# Mutations in a minibinder against a Sulfolobaceae nucleotidyltransferase domain protein

The target was a polymerase beta nucleotidyltransferase domain-containing protein from Sulfolobaceae.

Target sequence: MSVTHDIPFEEREKILEEVKRLFFEKKDILLATVYGGFIQSKVFRDIDIGIYTGYKVSWRDSWLYADNLNDEIEKLTGIRGDVRFIEYAPVKFKIIMLRGKLLFEKEWGLRAILYASYLEDYMDIETITLLRNY

Starting binder sequence: MSESDVRLEGLTRRELGHLARGVLLALEFEPDRFSPALRAAVEAAAKRMVRRVRESDDPVGAVQREVEGFSPEEREAFRLFAERYREVRARR

This is the structural model for those sequences.
């Protein structure tokens, strides 16, 4: 069983400002979002974060990079991080992460452009799935 | 030619669609980024681009003709989004 937390939303905003500063300092992270229970639920287990590096961090290095960030979040906040790469996630999950709360984008319009392109990919996959099931 | 040009060369119909819908999404994400008048103009232009991309046999040419009628502010907005899209594509 993982530890669960019940922190007022006002305190969560302060935590997110700390996480935002930590992640913004990483030269390879171009965009970061928070999603899941931390922003939606009274009780949560971890801080779910999507990051986009524009493939500067390779797929092979992505697990260790994310794991190191999870540790940094926990040291900073006392809460377990769950960092995931937007560029390497399944397209359905890319959409979920990009719809989250934006922490920052270093290039204006980056989230919107990514979301538009991934949403079209997601709709193509949904069409194929629907055709298979009928 | 000019650094202020909206650079559309080499974009496919699909990529032009991503650009135009990306602009609309950016306006939804940040409704106060532009003045109300500029926001309305940029939104209307993006919607026309979506239609041109969908309906034209030559979507790049059709969108370029739309761009030719842009005010300086509209042109600058779309220039930034086209540049952003090219950067995203180049990273793949």
């Amino acid at each position: 069983m993982s530890v669960t937390h019940d922190i007022p939303f006002e305190e969560r905003e302060k935590i997110l400002e700390e996480v935002k500063r930590l992640f913004f300092e990483k030269k390879d992270i171009l965009l970061a979002t928070v999603y899941g229970g931390f922003i939606q639920s009274k009780v949560f287990r971890d801080i779910d974060i999507g990051i986009y590096t524009g493939y500067k961090v390779s797929w092979r290095d992505s697990w260790l990079y994310a794991d190191n960030l999870n540790d940094e979040i926990e040291k900073l906040t006392g809460i377990r991080g769950d960092v995931r790469f937007i560029e390497y996630a399944p397209v359905k999950f890319k959409i979920i992460m990009l719809r989250g709360k934006l922490l920052f984008e270093k290039e204006w319009g980056l989230r919107a452009i990514l979301y538009a392109s991934y949403l079209e990919d997601y709709m193509d996959i949904e069409t194929i799935t629907l055709l298979r099931n009928y | 030619m000019s650094e202020s040009d909206v650079r559309l060369e080499g974009l496919t119909r699909r990529e032009l669609g991503h650009l135009a819908r990306g602009v609309l999404l950016a306006l939804e994400f940040e409704p106060d980024r532009f003045s109300p008048a500029l926001r309305a103009a940029v939104e209307a232009a993006a919607k026309r681009m979506v239609r041109r991309v969908r309906e034209s046999d030559d979507p790049v040419g059709a969108v370029q003709r739309e761009v030719e009628g842009f005010s300086p502010e509209e042109r600058e907005a779309f220039r930034l989004f086209a540049e952003r899209y090219r950067e995203v594509r180049a990273r793949r």

All structures and all gains or losses in binding described here were predicted by computation, and none was checked experimentally.

## His18Tyr and Arg91Leu

In the starting binder, His18 on helix 1 lay against the target's Ser117 and Glu120 and hydrogen-bonded to the latter. Arg91, on helix 4, touched target Leu30 and Gly54 and formed a salt bridge with Glu107.

The double mutant was predicted to bind more weakly, so the starting sequence remained the working design. It could not be placed reliably on the target. Both mutations altered polar contacts, and either could have been responsible.

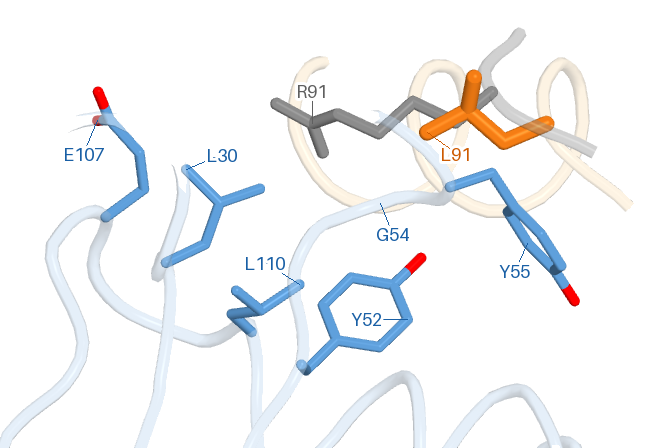
Arg91Leu near target Leu30, Gly54 and Glu107, with the old side chain in gray, the new one in orange and the target's residues in blue. The close-ups each come from a single predicted structure, whose polar contacts are dashed; the discussion ignores those that don't recur across predictions.

## Arg91Phe

This variant changed only Arg91, putting an aromatic ring in place of the side chain that reached target Leu30, Gly54 and Glu107.

The mutation was expected to reduce affinity. No dependable model of the complex emerged, but a rigid, bulky ring may have fitted this spot poorly while offering nothing to the charge on Glu107.

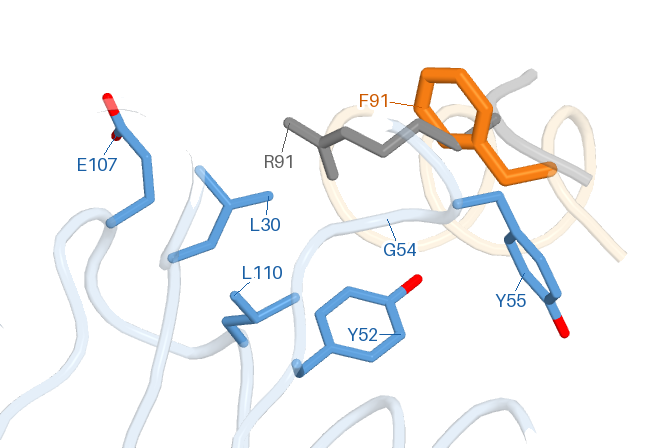
Arg91Phe beside target Leu30, Tyr52, Gly54 and Glu107.

## Arg33Met and Arg91Met

Methionine replaced both Arg33, a binder loop residue resting on target Trp108, and Arg91, the partner of target Glu107.

Predicted binding was much weaker, and the bound arrangement was uncertain. Methionine keeps much of arginine's length and flexibility without its charge. Removing positive charge at both sites may have been costly near the acidic target loop, though the two effects could not be separated.

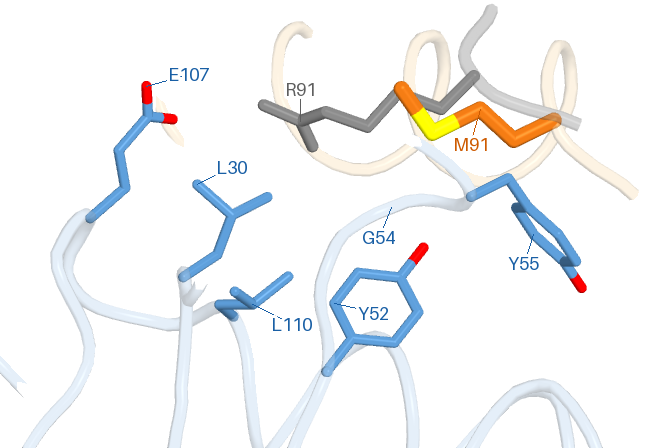
Arg91Met with target Leu30, Gly54, Glu107 and Leu110.

## Arg91Pro and Arg92Ser

These mutations altered the binder's last two residues. Arg91 paired with target Glu107, while Arg92 only grazed target Tyr55.

Together they were expected to reduce affinity sharply. The model was too uncertain to supply new contacts. Proline lacks the backbone hydrogen that helices use for hydrogen bonding, so distortion at the end of helix 4 was one possible cause.

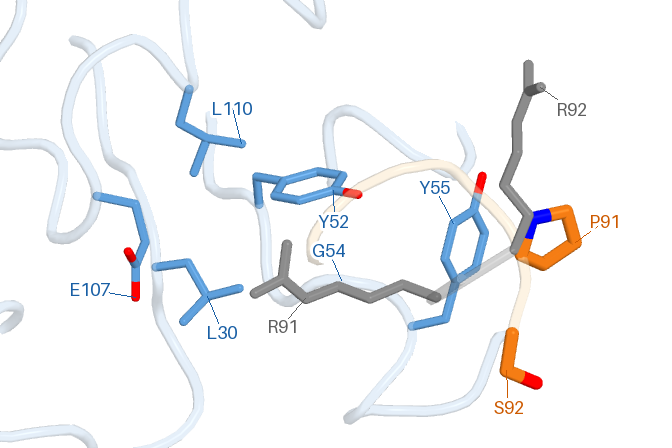
Arg91Pro and Arg92Ser near target Gly54, Tyr55 and Glu107.

## Glu30Tyr and Arg33Gly

Both positions lay in the binder loop after helix 1. Glu30 hydrogen-bonded to target Trp108 but sat near the like charge of target Glu105, and Arg33 leaned on the same tryptophan.

This variant was predicted to bind more weakly. Tyr30 hydrogen-bonded to Glu105 and packed against it and target Gly109, whereas Gly33 made no lasting contact. Relieving the repulsion was apparently not enough, perhaps because both positions let go of Trp108 and glycine loosened the loop.

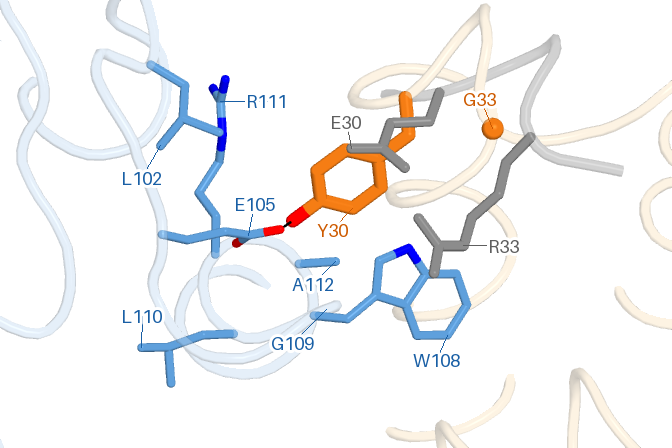
Glu30Tyr and Arg33Gly around target Glu105, Trp108 and Gly109.

## Ala26Thr and Arg92Glu

Neither original residue had much contact with the target. Ala26 on binder helix 1 brushed target Ala112, and Arg92 brushed target Tyr55.

The pair was expected to reduce affinity, and no trustworthy bound structure was available to explain why. Threonine's branched side chain is less comfortable in a helix than alanine, and the glutamate reversed a charge, so either might have contributed.

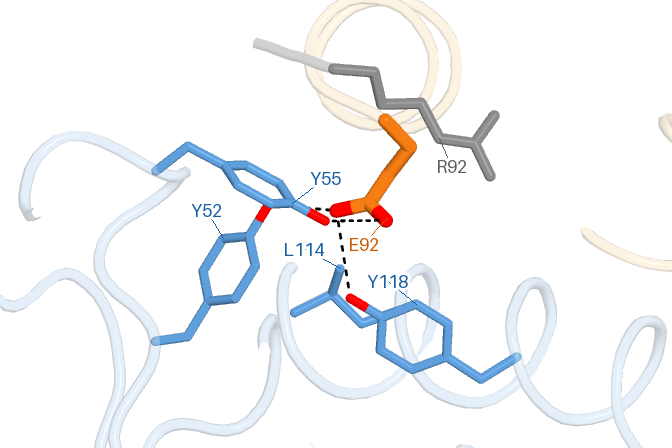
Arg92Glu near target Tyr52, Tyr55, Leu114 and Tyr118.

## Gly22Tyr and Tyr85Glu

Gly22 on binder helix 1 sat just within reach of target Ala112, Ile113 and Ala116. Tyr85 on helix 4 packed against Ile113.

The prediction was for far weaker binding, with no well-defined placement on the target. A tyrosine may simply have lacked room where glycine let the helices approach each other. Glutamate also put a charge beside the hydrophobic Ile113, where shedding its water would probably have been costly.

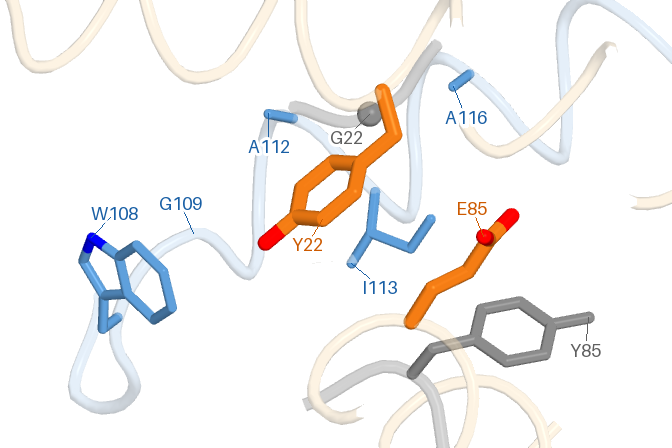
Gly22Tyr and Tyr85Glu facing target Ala112, Ile113 and Ala116.

## Leu25Tyr

Leu25 projected from binder helix 1 onto a target helix, where it met Ala112, Tyr115 and Ala116.

Tyrosine here was expected to enhance affinity greatly, and this variant became the working design. Tyr25 kept Tyr115 and Ala116 and reached target Leu119 in place of Ala112. The larger ring probably covered this hydrophobic stretch more fully, enough to outweigh the loss of a salt bridge between binder Arg21 and target Glu120.

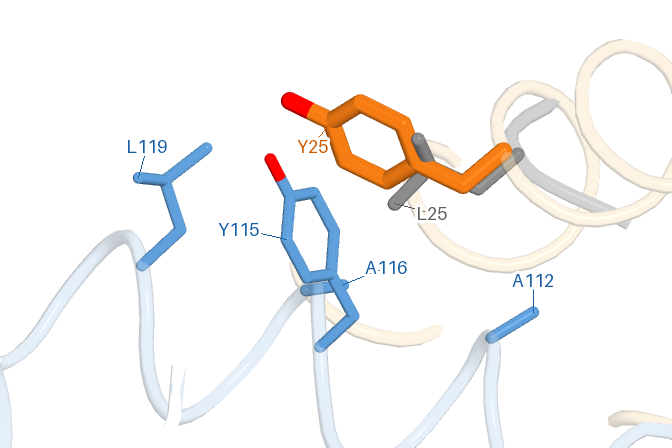
Leu25Tyr against target Ala112, Tyr115, Ala116 and Leu119.

## Phe81Ile

With Tyr25 in place, isoleucine was substituted for Phe81 on binder helix 4, whose ring spanned target Trp108, Gly109 and Ile113.

The variant was predicted to bind more weakly than the working design. Ile81 retained Trp108 and Ile113 but missed Gly109, and binder Arg84 lost its packing on target Leu110 and Ile113. Although binder Ala26 picked up Trp108, the smaller, branched side chain seemed to fill this patch less well.

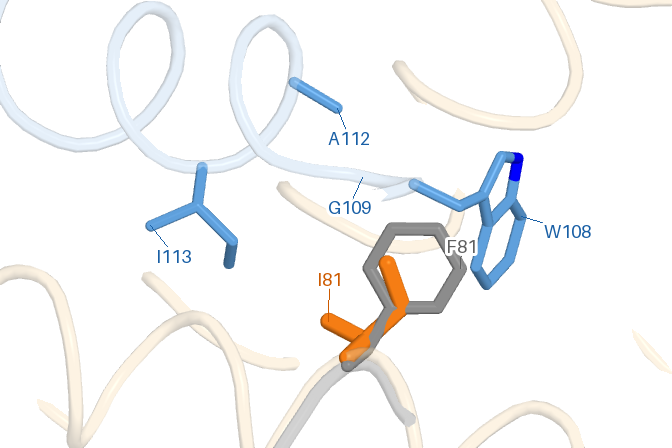
Phe81Ile among target Trp108, Gly109 and Ile113.

## Leu19Phe and Tyr25Leu

On binder helix 1, Leu19 made only marginal contact with target Ile113. It was enlarged to phenylalanine, while Tyr25, which covered target Tyr115, Ala116 and Leu119, went back to leucine.

A large reduction in affinity was expected. Phe19 found no stable partner, Leu25 fell short of Leu119, and binder Phe81 lost target Gly109. The result was consistent with the value of tyrosine's longer reach, although this pair alone could not apportion the loss.

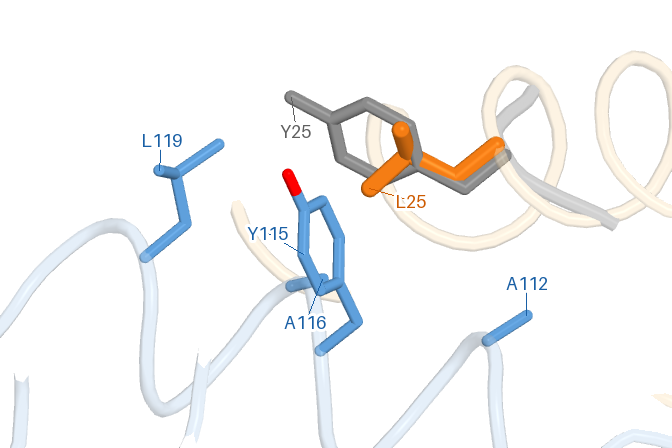
Tyr25Leu beside target Tyr115, Ala116 and Leu119.

## Glu30Tyr and Arg84Tyr

Binder Glu30 hydrogen-bonded to target Trp108 and lay close to Glu105. Arg84 on helix 4 ran along target Glu107, Gly109, Leu110 and Ile113 and donated a hydrogen bond to the Trp108 backbone.

With tyrosine at both positions, the binder was predicted to bind much more weakly. Its contacts could not be assigned reliably. A stiff ring would plausibly struggle to reproduce arginine's mix of flexible packing and backbone recognition, but Arg84Tyr was never tested alone.

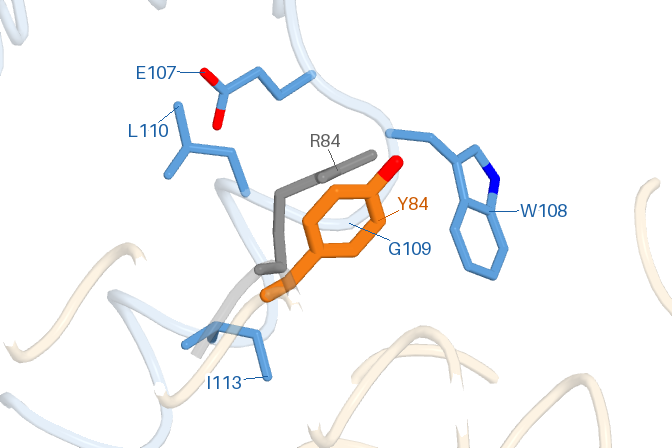
Arg84Tyr with target Glu107, Trp108, Leu110 and Ile113.

## Leu19Gly and Leu80Phe

This variant removed the side chain of binder Leu19, at the fringe of target Ile113, and enlarged Leu80, which rested on target Trp108 from helix 4.

The combination was expected to reduce affinity. Phe80 still touched Trp108, and Gly19 had no consistent contact. Binder Arg84 lost target Gly109, and binder Arg91 lost target Leu30. Glycine may have destabilized helix 1, or the added bulk at position 80 may have nudged helix 4.

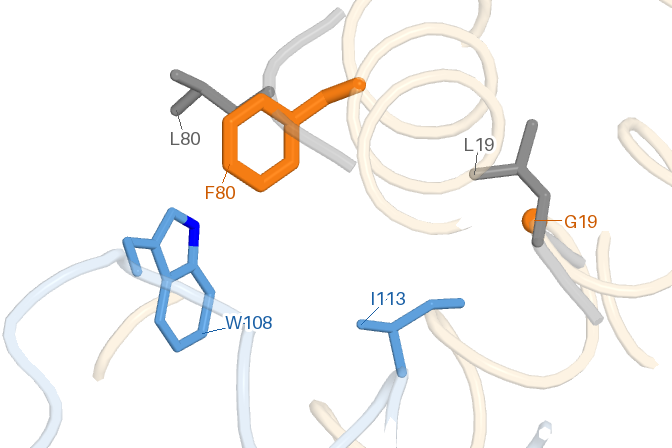
Leu80Phe and Leu19Gly with target Trp108 and Ile113.

## Leu19Phe

Here phenylalanine was introduced by itself at binder Leu19, which scarcely reached target Ile113.

Weaker binding was predicted. Phe19 made no persistent target contact, so the interface offered little explanation, and leucine may instead have supported the binder's own fold. The decline was smaller than when Tyr25Leu accompanied this mutation, which suggested that losing Tyr25 had carried its own cost.

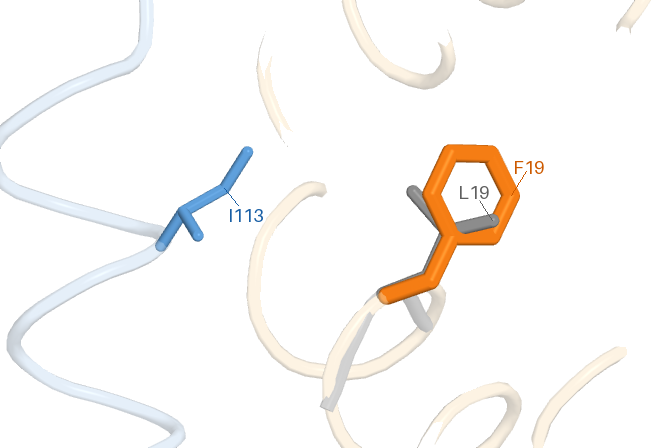
Leu19Phe near target Ile113.

## Phe29Ile

Phe29, at the end of binder helix 1, lay across target Arg111, Ala112 and Tyr115.

Replacing it with isoleucine was expected to reduce affinity substantially. Ile29 kept those neighbors and added target Arg99. Binder Arg21 and Glu30 gained salt bridges to target Glu120 and Arg111, respectively, and Tyr25 touched Glu120. However, binder Arg14 lost its packing on Glu120 and its salt bridges to target Glu120 and Asp121. The ring may therefore have helped seat the whole helix, and the added contacts apparently did not compensate.

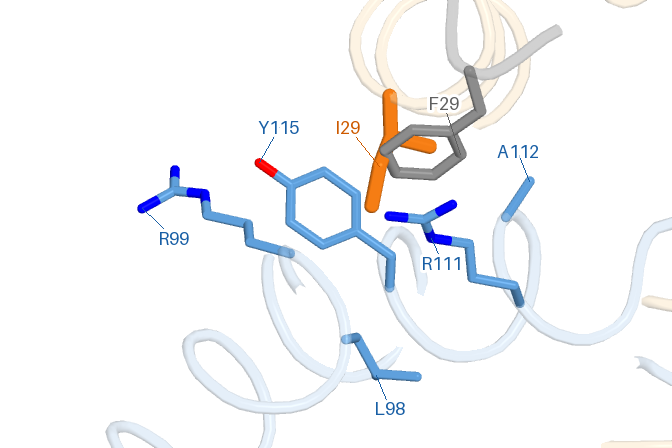
Phe29Ile among target Arg99, Arg111, Ala112 and Tyr115.

## Arg14Tyr and Arg92Met

Arg14 on binder helix 1 formed salt bridges with the target's acidic cluster of Glu120, Asp121 and Asp124. The terminal Arg92 lightly touched target Tyr55 and Ser117.

This variant was predicted to bind more weakly. Tyr14 only skimmed Glu120, and Met92 made glancing contact with target Tyr55 and Tyr118, while binder Phe81 gained target Ala112. Losing the positive charge at the acidic cluster seemed the likelier cause, though neither mutation was isolated.

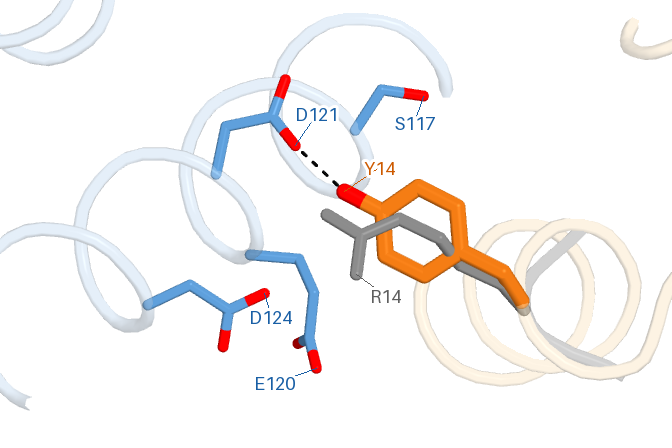
Arg14Tyr opposite target Glu120, Asp121 and Asp124.

## Phe34Tyr and Leu80Thr

Phe34 in the binder loop and Leu80 on helix 4 both packed against target Trp108.

The double mutant was predicted to bind more tightly, and both mutations joined Tyr25 in the working design. Tyr34 preserved the packing and added a hydrogen bond to Trp108, while Thr80 hardly reached it. Binder Ala26 and Glu30 now packed on the tryptophan, and Glu30 gave up both its hydrogen bond there and its proximity to target Glu105. A better fit around Trp108 with less repulsion could explain the gain, which belonged to the pair.

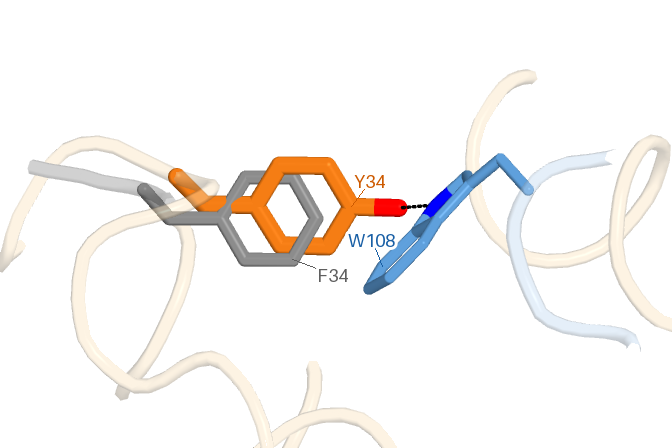
Phe34Tyr next to target Trp108.

## Tyr85Val and Arg91Ala

Two side chains on binder helix 4 were shortened. Tyr85 had rested on target Ile113, and Arg91 had contacted target Leu30 and Gly54 while pairing with Glu107.

These mutations were expected to enhance affinity, and both were carried forward. Val85 still met Ile113, and Ala91 kept only Gly54. Binder Arg84 took over the Glu107 salt bridge and gained packing on target Trp108, while binder Glu87 no longer sat near the like charge of Glu107. Binder His18 lost its packing on target Glu120.

Smaller side chains may have let helix 4 settle more favorably. Every earlier variant replacing Arg91 had been predicted to bind more weakly, so the outcome at that position probably depended on the replacement and on the surrounding mutations.

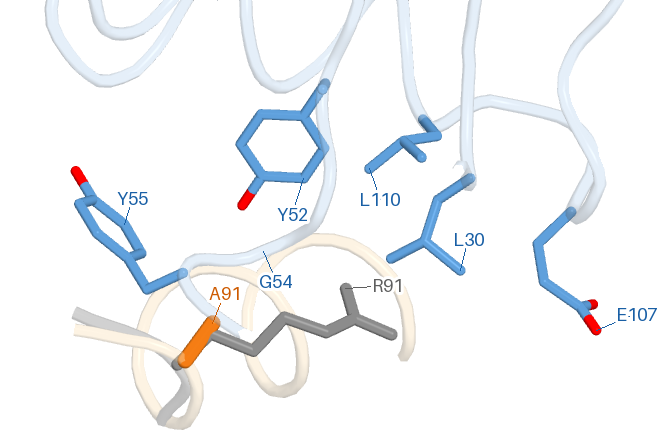
Arg91Ala near target Leu30, Gly54 and Glu107.

## Glu30Tyr and Phe81Val

In the updated working design, Glu30 lay against target Trp108, and Phe81 covered target Trp108, Gly109 and Ile113.

Much weaker binding was predicted, and neither mutation was kept. Tyr30 hydrogen-bonded to target Glu105 and packed on it, Trp108 and Gly109, while Val81 lost Gly109. Binder Glu28 gained a salt bridge to target Arg99, but Tyr34 lost its hydrogen bond to Trp108 and binder Arg92 left target Tyr55. As with Phe81Ile, removing the ring probably hurt, although Tyr30 may also have disturbed the loop.

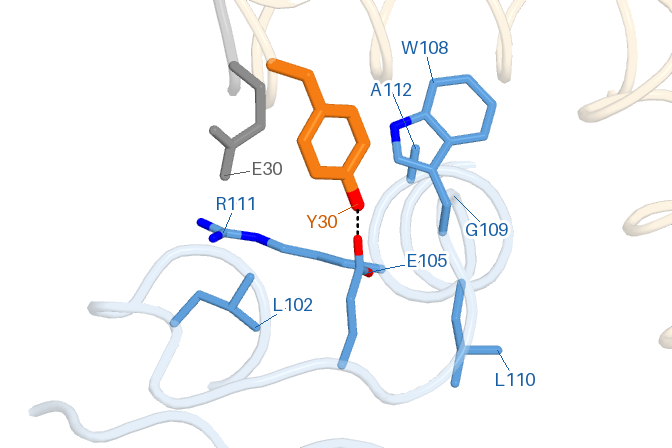
Glu30Tyr beside target Glu105, Trp108 and Gly109.

## The resulting design

The best design carried Leu25Tyr, Phe34Tyr, Leu80Thr, Tyr85Val and Arg91Ala, and it was predicted to bind far more tightly than the starting binder.

Final binder sequence: MSESDVRLEGLTRRELGHLARGVLYALEFEPDRYSPALRAAVEAAAKRMVRRVRESDDPVGAVQREVEGFSPEEREAFRTFAERVREVRAAR

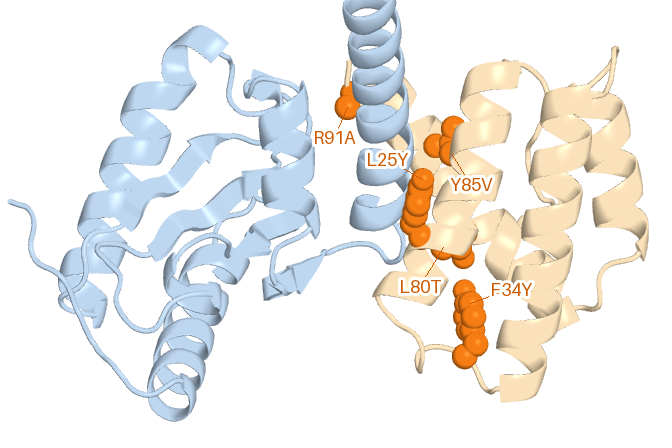
The whole final complex, with the target in pale blue, the binder in pale orange and the side chains that differ from the start as orange spheres.

## What the predictions favored for this target

Along the target helix from Arg111 to Leu119, the predictions favored aromatic side chains at binder positions 25, 29 and 81. Tyr25 reached Leu119, Phe29 covered Arg111, Ala112 and Tyr115, and Phe81 linked Ile113 to the Trp108 loop. Each outperformed an aliphatic alternative in a single-mutation comparison, making these the best-supported preferences.

Target Trp108 was best served by close packing and a hydrogen bond, as obtained with Tyr34 alongside the smaller Thr80. The acidic sites appeared to suit arginine, with binder Arg14 facing Glu120, Asp121 and Asp124, and binder Arg84 paired with Glu107. Compact Val85 and Ala91 were favored together. All of these readings rested on paired mutations.

The predictions argued against trimming the key aromatic rings and against phenylalanine at binder positions 19 or 91. With less certainty about the individual mutation, they also disfavored bulk at Gly22, a negative charge at position 85, proline at position 91 and tyrosine at positions 14, 30 or 84.